# A helical minibinder against Pseudomonas Immunity protein 10

The starting design is a 65-residue minibinder that lays two helices across a surface of Immunity protein 10, from Pseudomonas, formed mainly of strands and loops.

Target sequence: MQLTSALIFANPADDEEDNLATLGSNSTKGELFIMSRYPDENEIDLLLDEEGDTLRDIKVTLGATRLLIETAPGATDLFGGDDVLEISLENALGDLDEVEQALKVILKDIGTFVSER

Starting binder: IEELIMMLEGLEEFKSNTESAIKFYASKKSKSKKDKARLEMLKPTLAQAKNKYDRTAEELEAALQ

Folding the sequences together gives this model.
């Protein structure tokens, strides 16, 4: 599955007031994608529009122009039958340093984060 | 300045879509464990986006003097 992000939003949960680490994307077609984790929990919450899933052991790769979210085969139906969601960041508004920090928190101990930046 | 205006527009759309998702899950008469978890994460996500919107708006105001 492929989305083109217009805005990417992140919160690394390093604020005293906020305990939820969040990555959010709104696509150029108005598609909502959210990936989040309370850092003391052992599962990652995913939402794509009105569909969602709760997963472990996902691999996320952050590049300068794209974000890849990879799951084990058949782990979710959220990506339209694929095991990969690619989000193009080429024209997205957002702070990729914040995105990287949030992903490190989201994936800590339960997934794999790769930076290609 | 233009970048800040575009960021506010993007954040407003993200907030609106997040609010719509909250309404969808909140309106369900019978919520599964997964439905409750989605609603529980969406509310703080919206609050984070609102805070970033407010901070970005303050930055724009400062730039405009």
């Amino acid at each position: 599955m492929q989305l083109t992000s217009a805005l990417i939003f992140a919160n690394p949960a390093d604020d005293e007031e906020d305990n939820l680490a969040t990555l959010g994307s709104n696509s150029t077609k108005g598609e909502l994608f959210i990936m989040s984790r309370y850092p003391d929990e052992n599962e990652i919450d995913l939402l794509l529009d009105e569909e969602g899933d709760t997963l472990r052991d996902i691999k996320v790769t952050l590049g300068a122009t794209r974000l890849l979210i990879e799951t084990a085969p058949g782990a979710t139906d959220l990506f339209g039958g694929d095991d990969v969601l690619e989000i193009s960041l080429e024209n997205a508004l957002g702070d990729l340093d914040e995105v990287e920090q949030a992903l490190k928190v989201i994936l800590k101990d339960i997934g794999t984060f790769v930076s290609e930046r | 300045i233009e970048e800040l205006i575009m960021m506010l527009e993007g954040l407003e759309e993200f907030k609106s879509n997040t609010e719509s998702a909250i309404k969808f899950y909140a309106s369900k008469k019978s919520k599964s464990k997964k439905d409750k978890a989605r609603l529980e994460m969406l509310k703080p996500t919206l609050a984070q986006a609102k805070n970033k919107y407010d901070r970005t708006a303050e930055e724009l105001e400062a730039a405009l003097q």

In the binder's first helix, Leu11 and Phe14 meet a hydrophobic patch around target Leu7, Phe9 and Leu32, while Tyr25 reaches target Leu47 and Glu50. The second helix returns past target Leu47, Leu20 and Phe9, with salt bridges from binder Lys34 to target Asp53 and from binder Lys52 to target Glu98.

All structures and binding effects here are computed, not measured, and may be mistaken. Each mutant is made from, and compared with, the best design so far, called the parent. Replacements always refer to the binder.

## Around target Leu7, Phe9 and Leu32

With the starting design as the baseline, L11W sharply lowers predicted affinity for the target. Binder Leu11 rests against target Leu7, but the mutant cannot be placed on the target reliably. The much larger indole probably does not fit where the leucine does, and Leu11 stays.

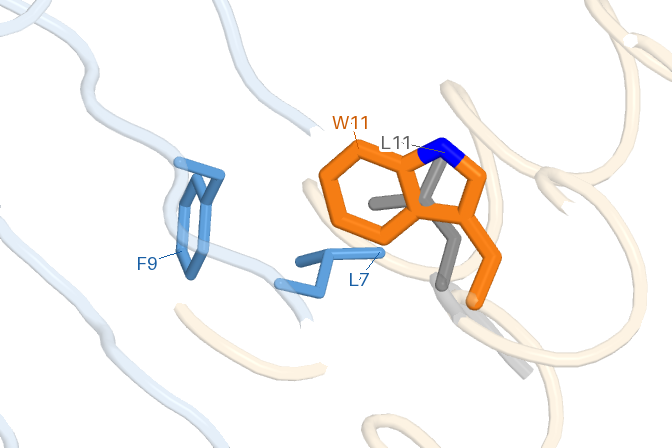
L11W beside target Leu7 and Phe9, with the old side chain in gray, the new one in orange and target residues in blue. Throughout, dashed lines are the polar contacts of just the one model drawn; the description keeps to bonds found in a majority of the models.

N17G is predicted to render the binder far more potent than its parent. Binder Asn17 hydrogen-bonds to target Asn26 and the Gly30 backbone and leans on target Leu32, whereas glycine only grazes that leucine. These local losses do not explain the gain. A small shift in seating may contribute, since binder Lys34, Arg38 and Met41 pick up contacts with target Thr54, Asp45 and Leu20, respectively. This mutant becomes the parent.

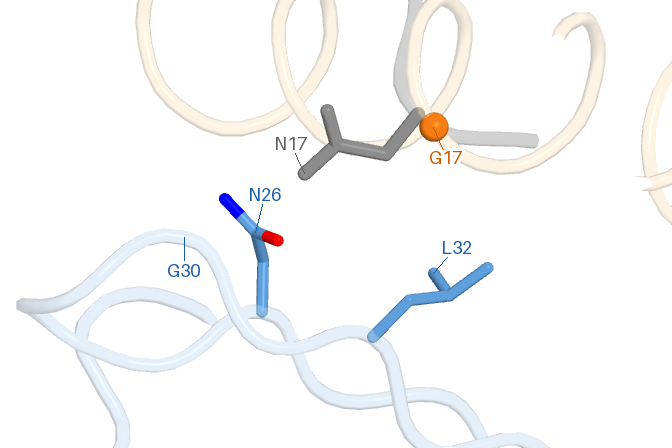
N17G with target Asn26, Gly30 and Leu32.

K52E is flagged for a large predicted loss of affinity. Binder Lys52 lies along target Phe9 and pairs its charge with target Glu98. With glutamate there, no dependable complex emerges, plausibly because an attraction has become a repulsion. The lysine is kept.

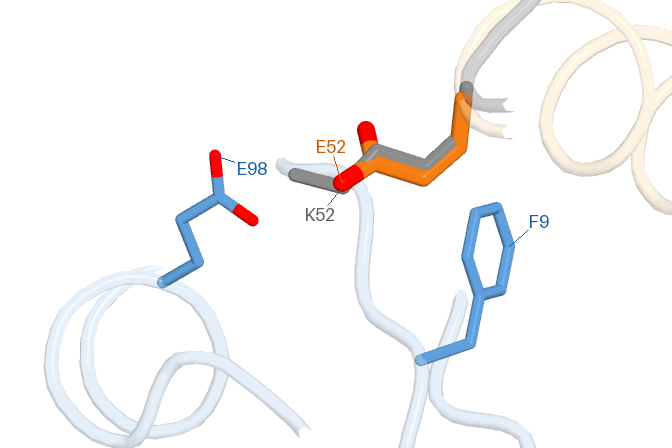
K52E laid onto the parent's pose, with target Phe9 and Glu98.

## The second helix, between target Leu20 and Thr54

Against the parent, A21N+P44F+Q48N greatly lowers modelled affinity. Binder Asn21 adds a hydrogen bond to the target Asp49 backbone, and binder Phe44 meets target Leu20 much as proline does. Shortening binder Gln48 to asparagine gives a hydrogen bond to target Asn11, but sacrifices those to target Thr22 and the Leu20 backbone, along with packing against target Phe9. Binder Tyr25 and Thr45 also let go of target Leu47 and Thr22, respectively. The shorter reach at position 48 is a reasonable suspect, although no replacement is tested alone. None is carried forward.

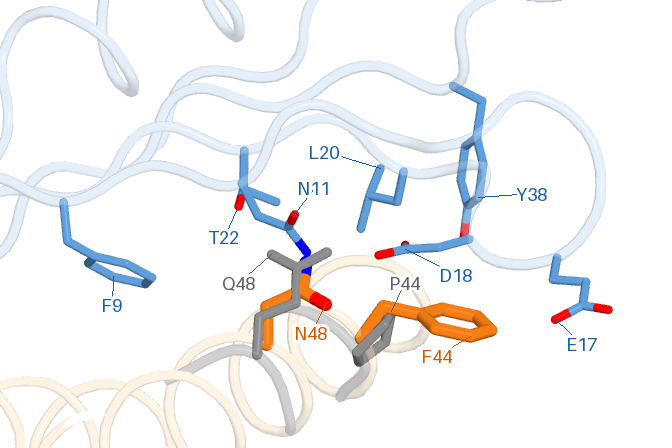
Q48N and P44F among target residues including Phe9, Asn11, Leu20 and Thr22.

L42M is expected to leave the binder about as potent as the parent. Methionine takes over the leucine's contact with target Leu47, suggesting that either hydrophobic chain suits the site. New contacts from binder Tyr25 to target Glu50 and binder Arg38 to target Thr54 bring no clear benefit, so Leu42 remains.

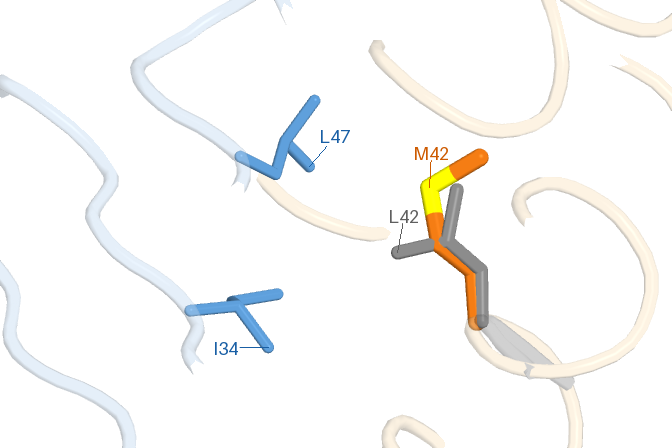
L42M with target Ile34 and Leu47.

K34D registers as making little difference to predicted affinity. In this parent, binder Lys34 rests on target Thr54 and lacks its original salt bridge. Aspartate hardly reaches that threonine, so the contact seems to contribute little. The parent is unchanged.

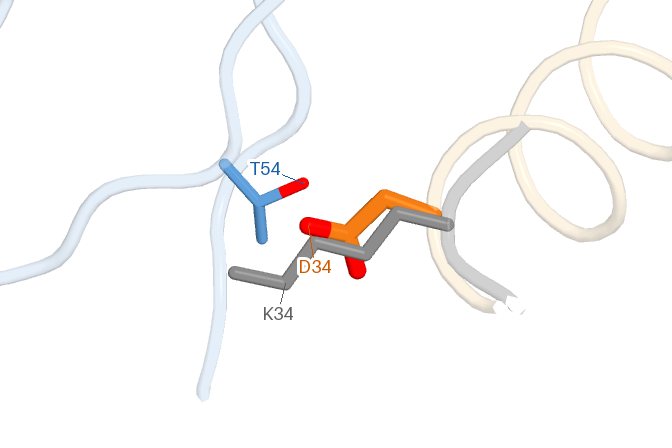
K34D next to target Thr54.

With the parent as the baseline, R38E strongly lowers computed affinity. Binder Arg38 lies against target Gly52 and forms a salt bridge with target Asp45. Glutamate still meets the glycine but brings a negative charge close to the aspartate, the likely source of the penalty. Binder Lys34 trades target Thr54 for a salt bridge to target Asp53, evidently without compensating, and the mutant is dropped.

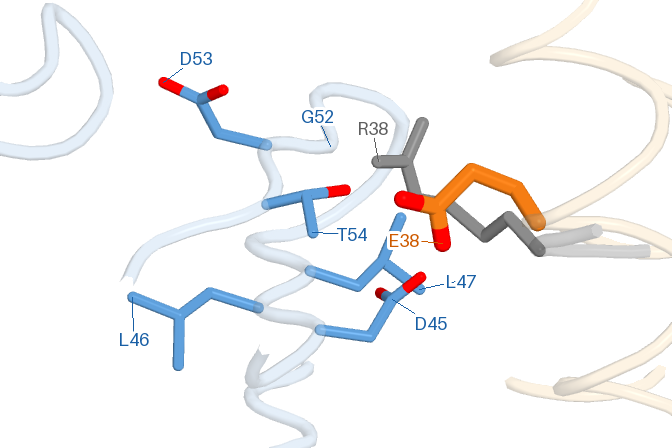
R38E with target residues including Asp45, Gly52, Asp53 and Thr54.

P44I is predicted to make the binder more potent than the parent. Binder Pro44 contacts only target Leu20, while isoleucine spreads across target loop residues Asp18, Leu20 and Tyr38. Farther away, binder Phe14 regains target Leu7 and binder Thr45 loses target Ile34. Broader packing against the loops probably helps, and removing a proline may also steady the helix. The new parent carries N17G+P44I.

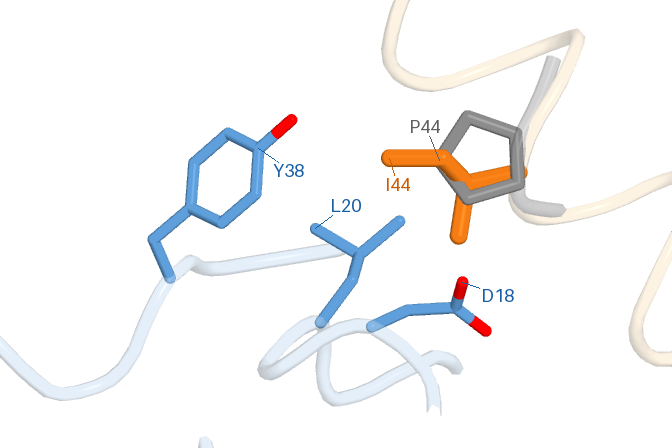
P44I with target Asp18, Leu20 and Tyr38.

## The strand bearing target Asp45 and Leu47

M7I+T18L+R38L is flagged for a predicted loss of affinity. Binder Ile7 keeps methionine's contact with target Leu93 but not with target Leu7. Binder Leu18 settles onto target Leu32 and Ile34, which threonine only skims, while binder Leu38 forfeits the salt bridge to target Asp45. The lost charge pair may outweigh the added packing, but the effects cannot be separated. The parent stands.

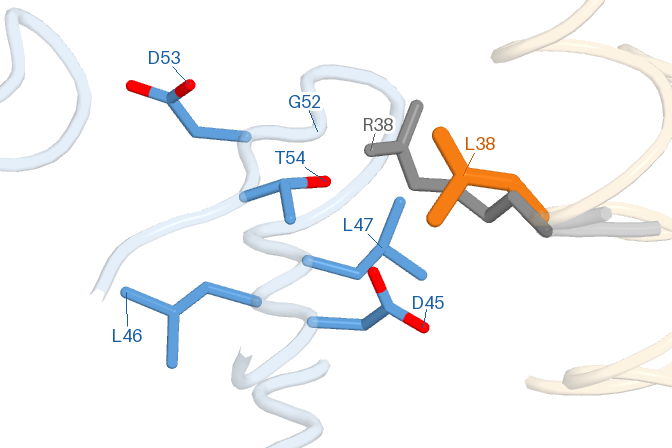
R38L with target residues including Asp45, Leu46 and Gly52.

Relative to the parent, L11P+A21L+R38I lowers predicted affinity steeply. The mutant has no trustworthy bound arrangement from which to read contacts. Proline could distort the first helix where it meets target Leu7, leucine could crowd the space near target Leu32 and Leu47, and isoleucine cannot pair with target Asp45. Any of these might be responsible, and all are discarded.

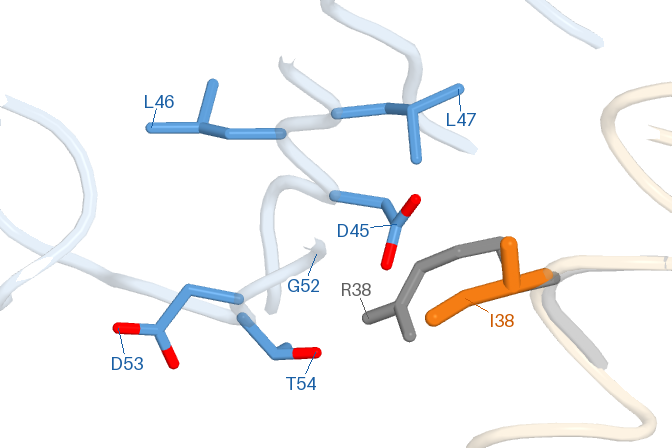
R38I laid onto the parent's pose, near target Asp45, Leu47 and Gly52.

L42K is expected to render the binder far less potent than the parent. Binder Leu42 covers target Leu47, and with lysine the model finds no convincing placement. Since methionine is tolerated, the likely trouble is a charge buried in a hydrophobic contact. The leucine is retained.

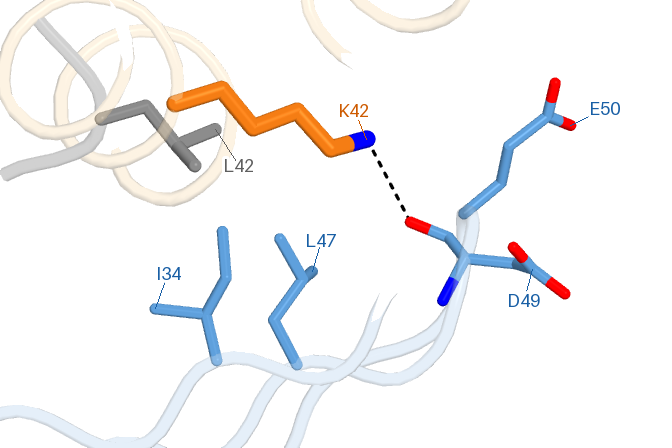
L42K with target Ile34, Leu47, Asp49 and Glu50.

R38N draws a flag for a large computed loss of affinity. Asparagine makes no salt bridge to target Asp45 and only brushes target Leu47 and Gly52. Binder Met41 also moves off target Leu20 and Tyr38 onto target Ile34. Polarity alone apparently cannot substitute for arginine's length and charge, and Arg38 stays.

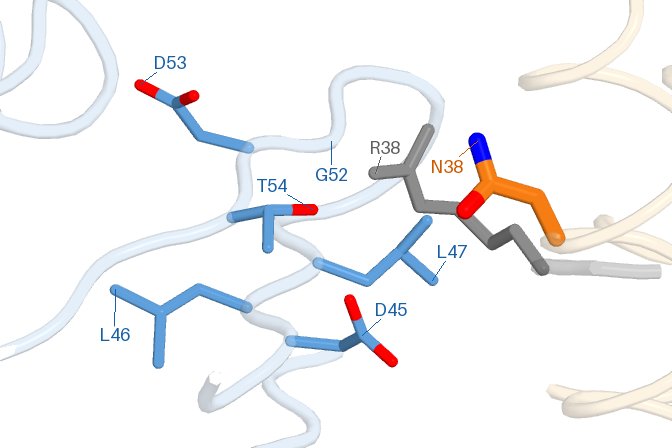
R38N with target residues including Asp45, Leu47 and Gly52.

## Target Leu32 and the edges of the interface

With the parent as the baseline, G17N+T18I+A21V raises predicted affinity. Binder Asn17 recovers its hydrogen bonds to target Asn26 and the Gly30 backbone. Binder Ile18 now presses on target Leu32, and binder Val21 fills out alanine's glancing contacts with target Leu32, Leu47 and Asp49, although binder Phe14 loses target Ser25 and Ile34. Because glycine was strongly favored at position 17 earlier, the added hydrophobic packing may be responsible, or asparagine may sit better with these neighbors. The three go forward together as the new parent.

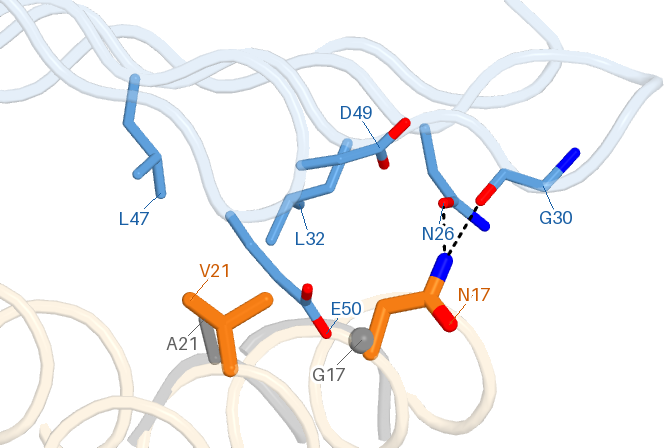
A21V and G17N with target residues including Asn26, Gly30, Leu32, Leu47 and Asp49.

F24Y is predicted to leave the binder roughly as potent as this parent. Either ring lies against target Glu50, and the hydroxyl gains no hydrogen bond to the target. Binder Ile18 also reaches target Ile34, to no evident advantage. Phe24 is kept.

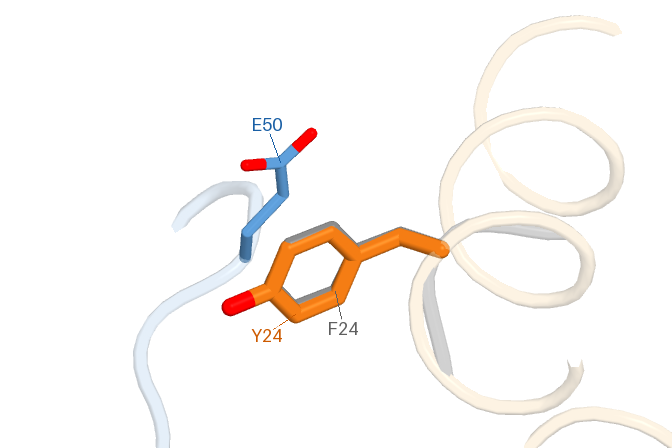
F24Y beside target Glu50.

E40H registers as essentially neutral for modelled affinity. Binder Glu40 just reaches target Tyr38, and histidine makes similarly faint contact with target Asp18 and Tyr38. The position seems too peripheral to matter much, and the replacement is not adopted.

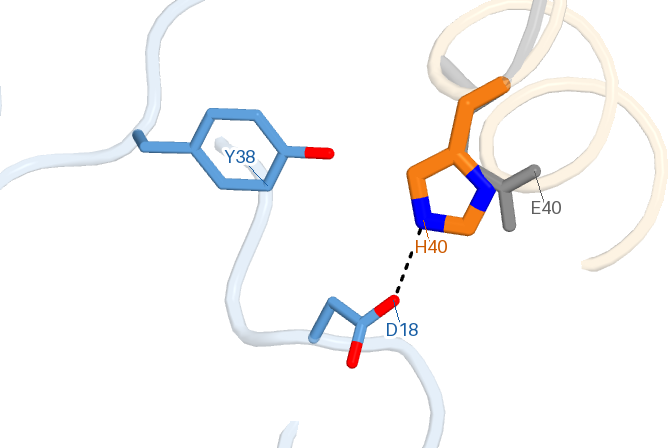
E40H with target Asp18 and Tyr38.

F14L keeps predicted affinity near the parent's baseline. Leucine holds on to target Leu7 and Phe9 but gives up the ring's contacts with target Gly24, Asn26 and Leu32. The tolerance is surprising and suggests that the retained hydrophobic contacts suffice. Phe14 remains.

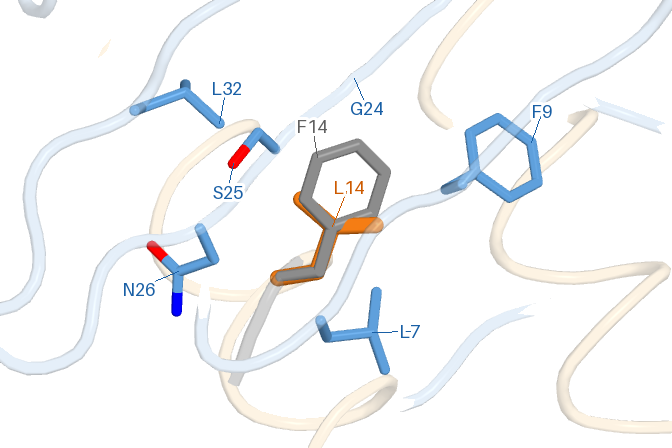
F14L with target Leu7, Phe9, Gly24, Ser25, Asn26 and Leu32.

## The whole interface

The best design is the parent produced by G17N+T18I+A21V. With position 17 back to asparagine, it differs from the start by T18I+A21V+P44I. Its interface is confidently modelled, and it is predicted to bind far better than the starting design.

Final binder: IEELIMMLEGLEEFKSNIESVIKFYASKKSKSKKDKARLEMLKITLAQAKNKYDRTAEELEAALQ

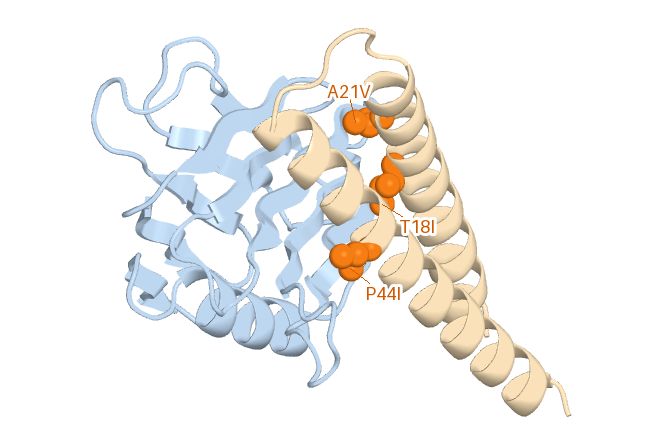
The final complex, with the target in pale blue, the binder in pale orange and side chains that differ from the start as orange spheres.

The predictions favor a binder with well-fitted hydrophobic side chains flanked by positive charges. That means leucine at position 11 against target Leu7, leucine or methionine at 42 against target Leu47, phenylalanine or leucine at 14 over target Phe9, and isoleucine at 44 against target Leu20 and Tyr38. Near target Leu32, they prefer binder Asn17, Ile18 and Val21 as a set, though glycine is preferred at 17 alongside binder Thr18 and Ala21. Binder Arg38 and Lys52 supply long, basic partners for target Asp45 and Glu98, and there is weaker evidence for keeping binder Gln48.

Binder positions 24, 34 and 40 tolerate the replacements tried. The predictions disfavor tryptophan at 11, lysine at 42, an acid at 38 or 52, and shorter neutral side chains in place of Arg38.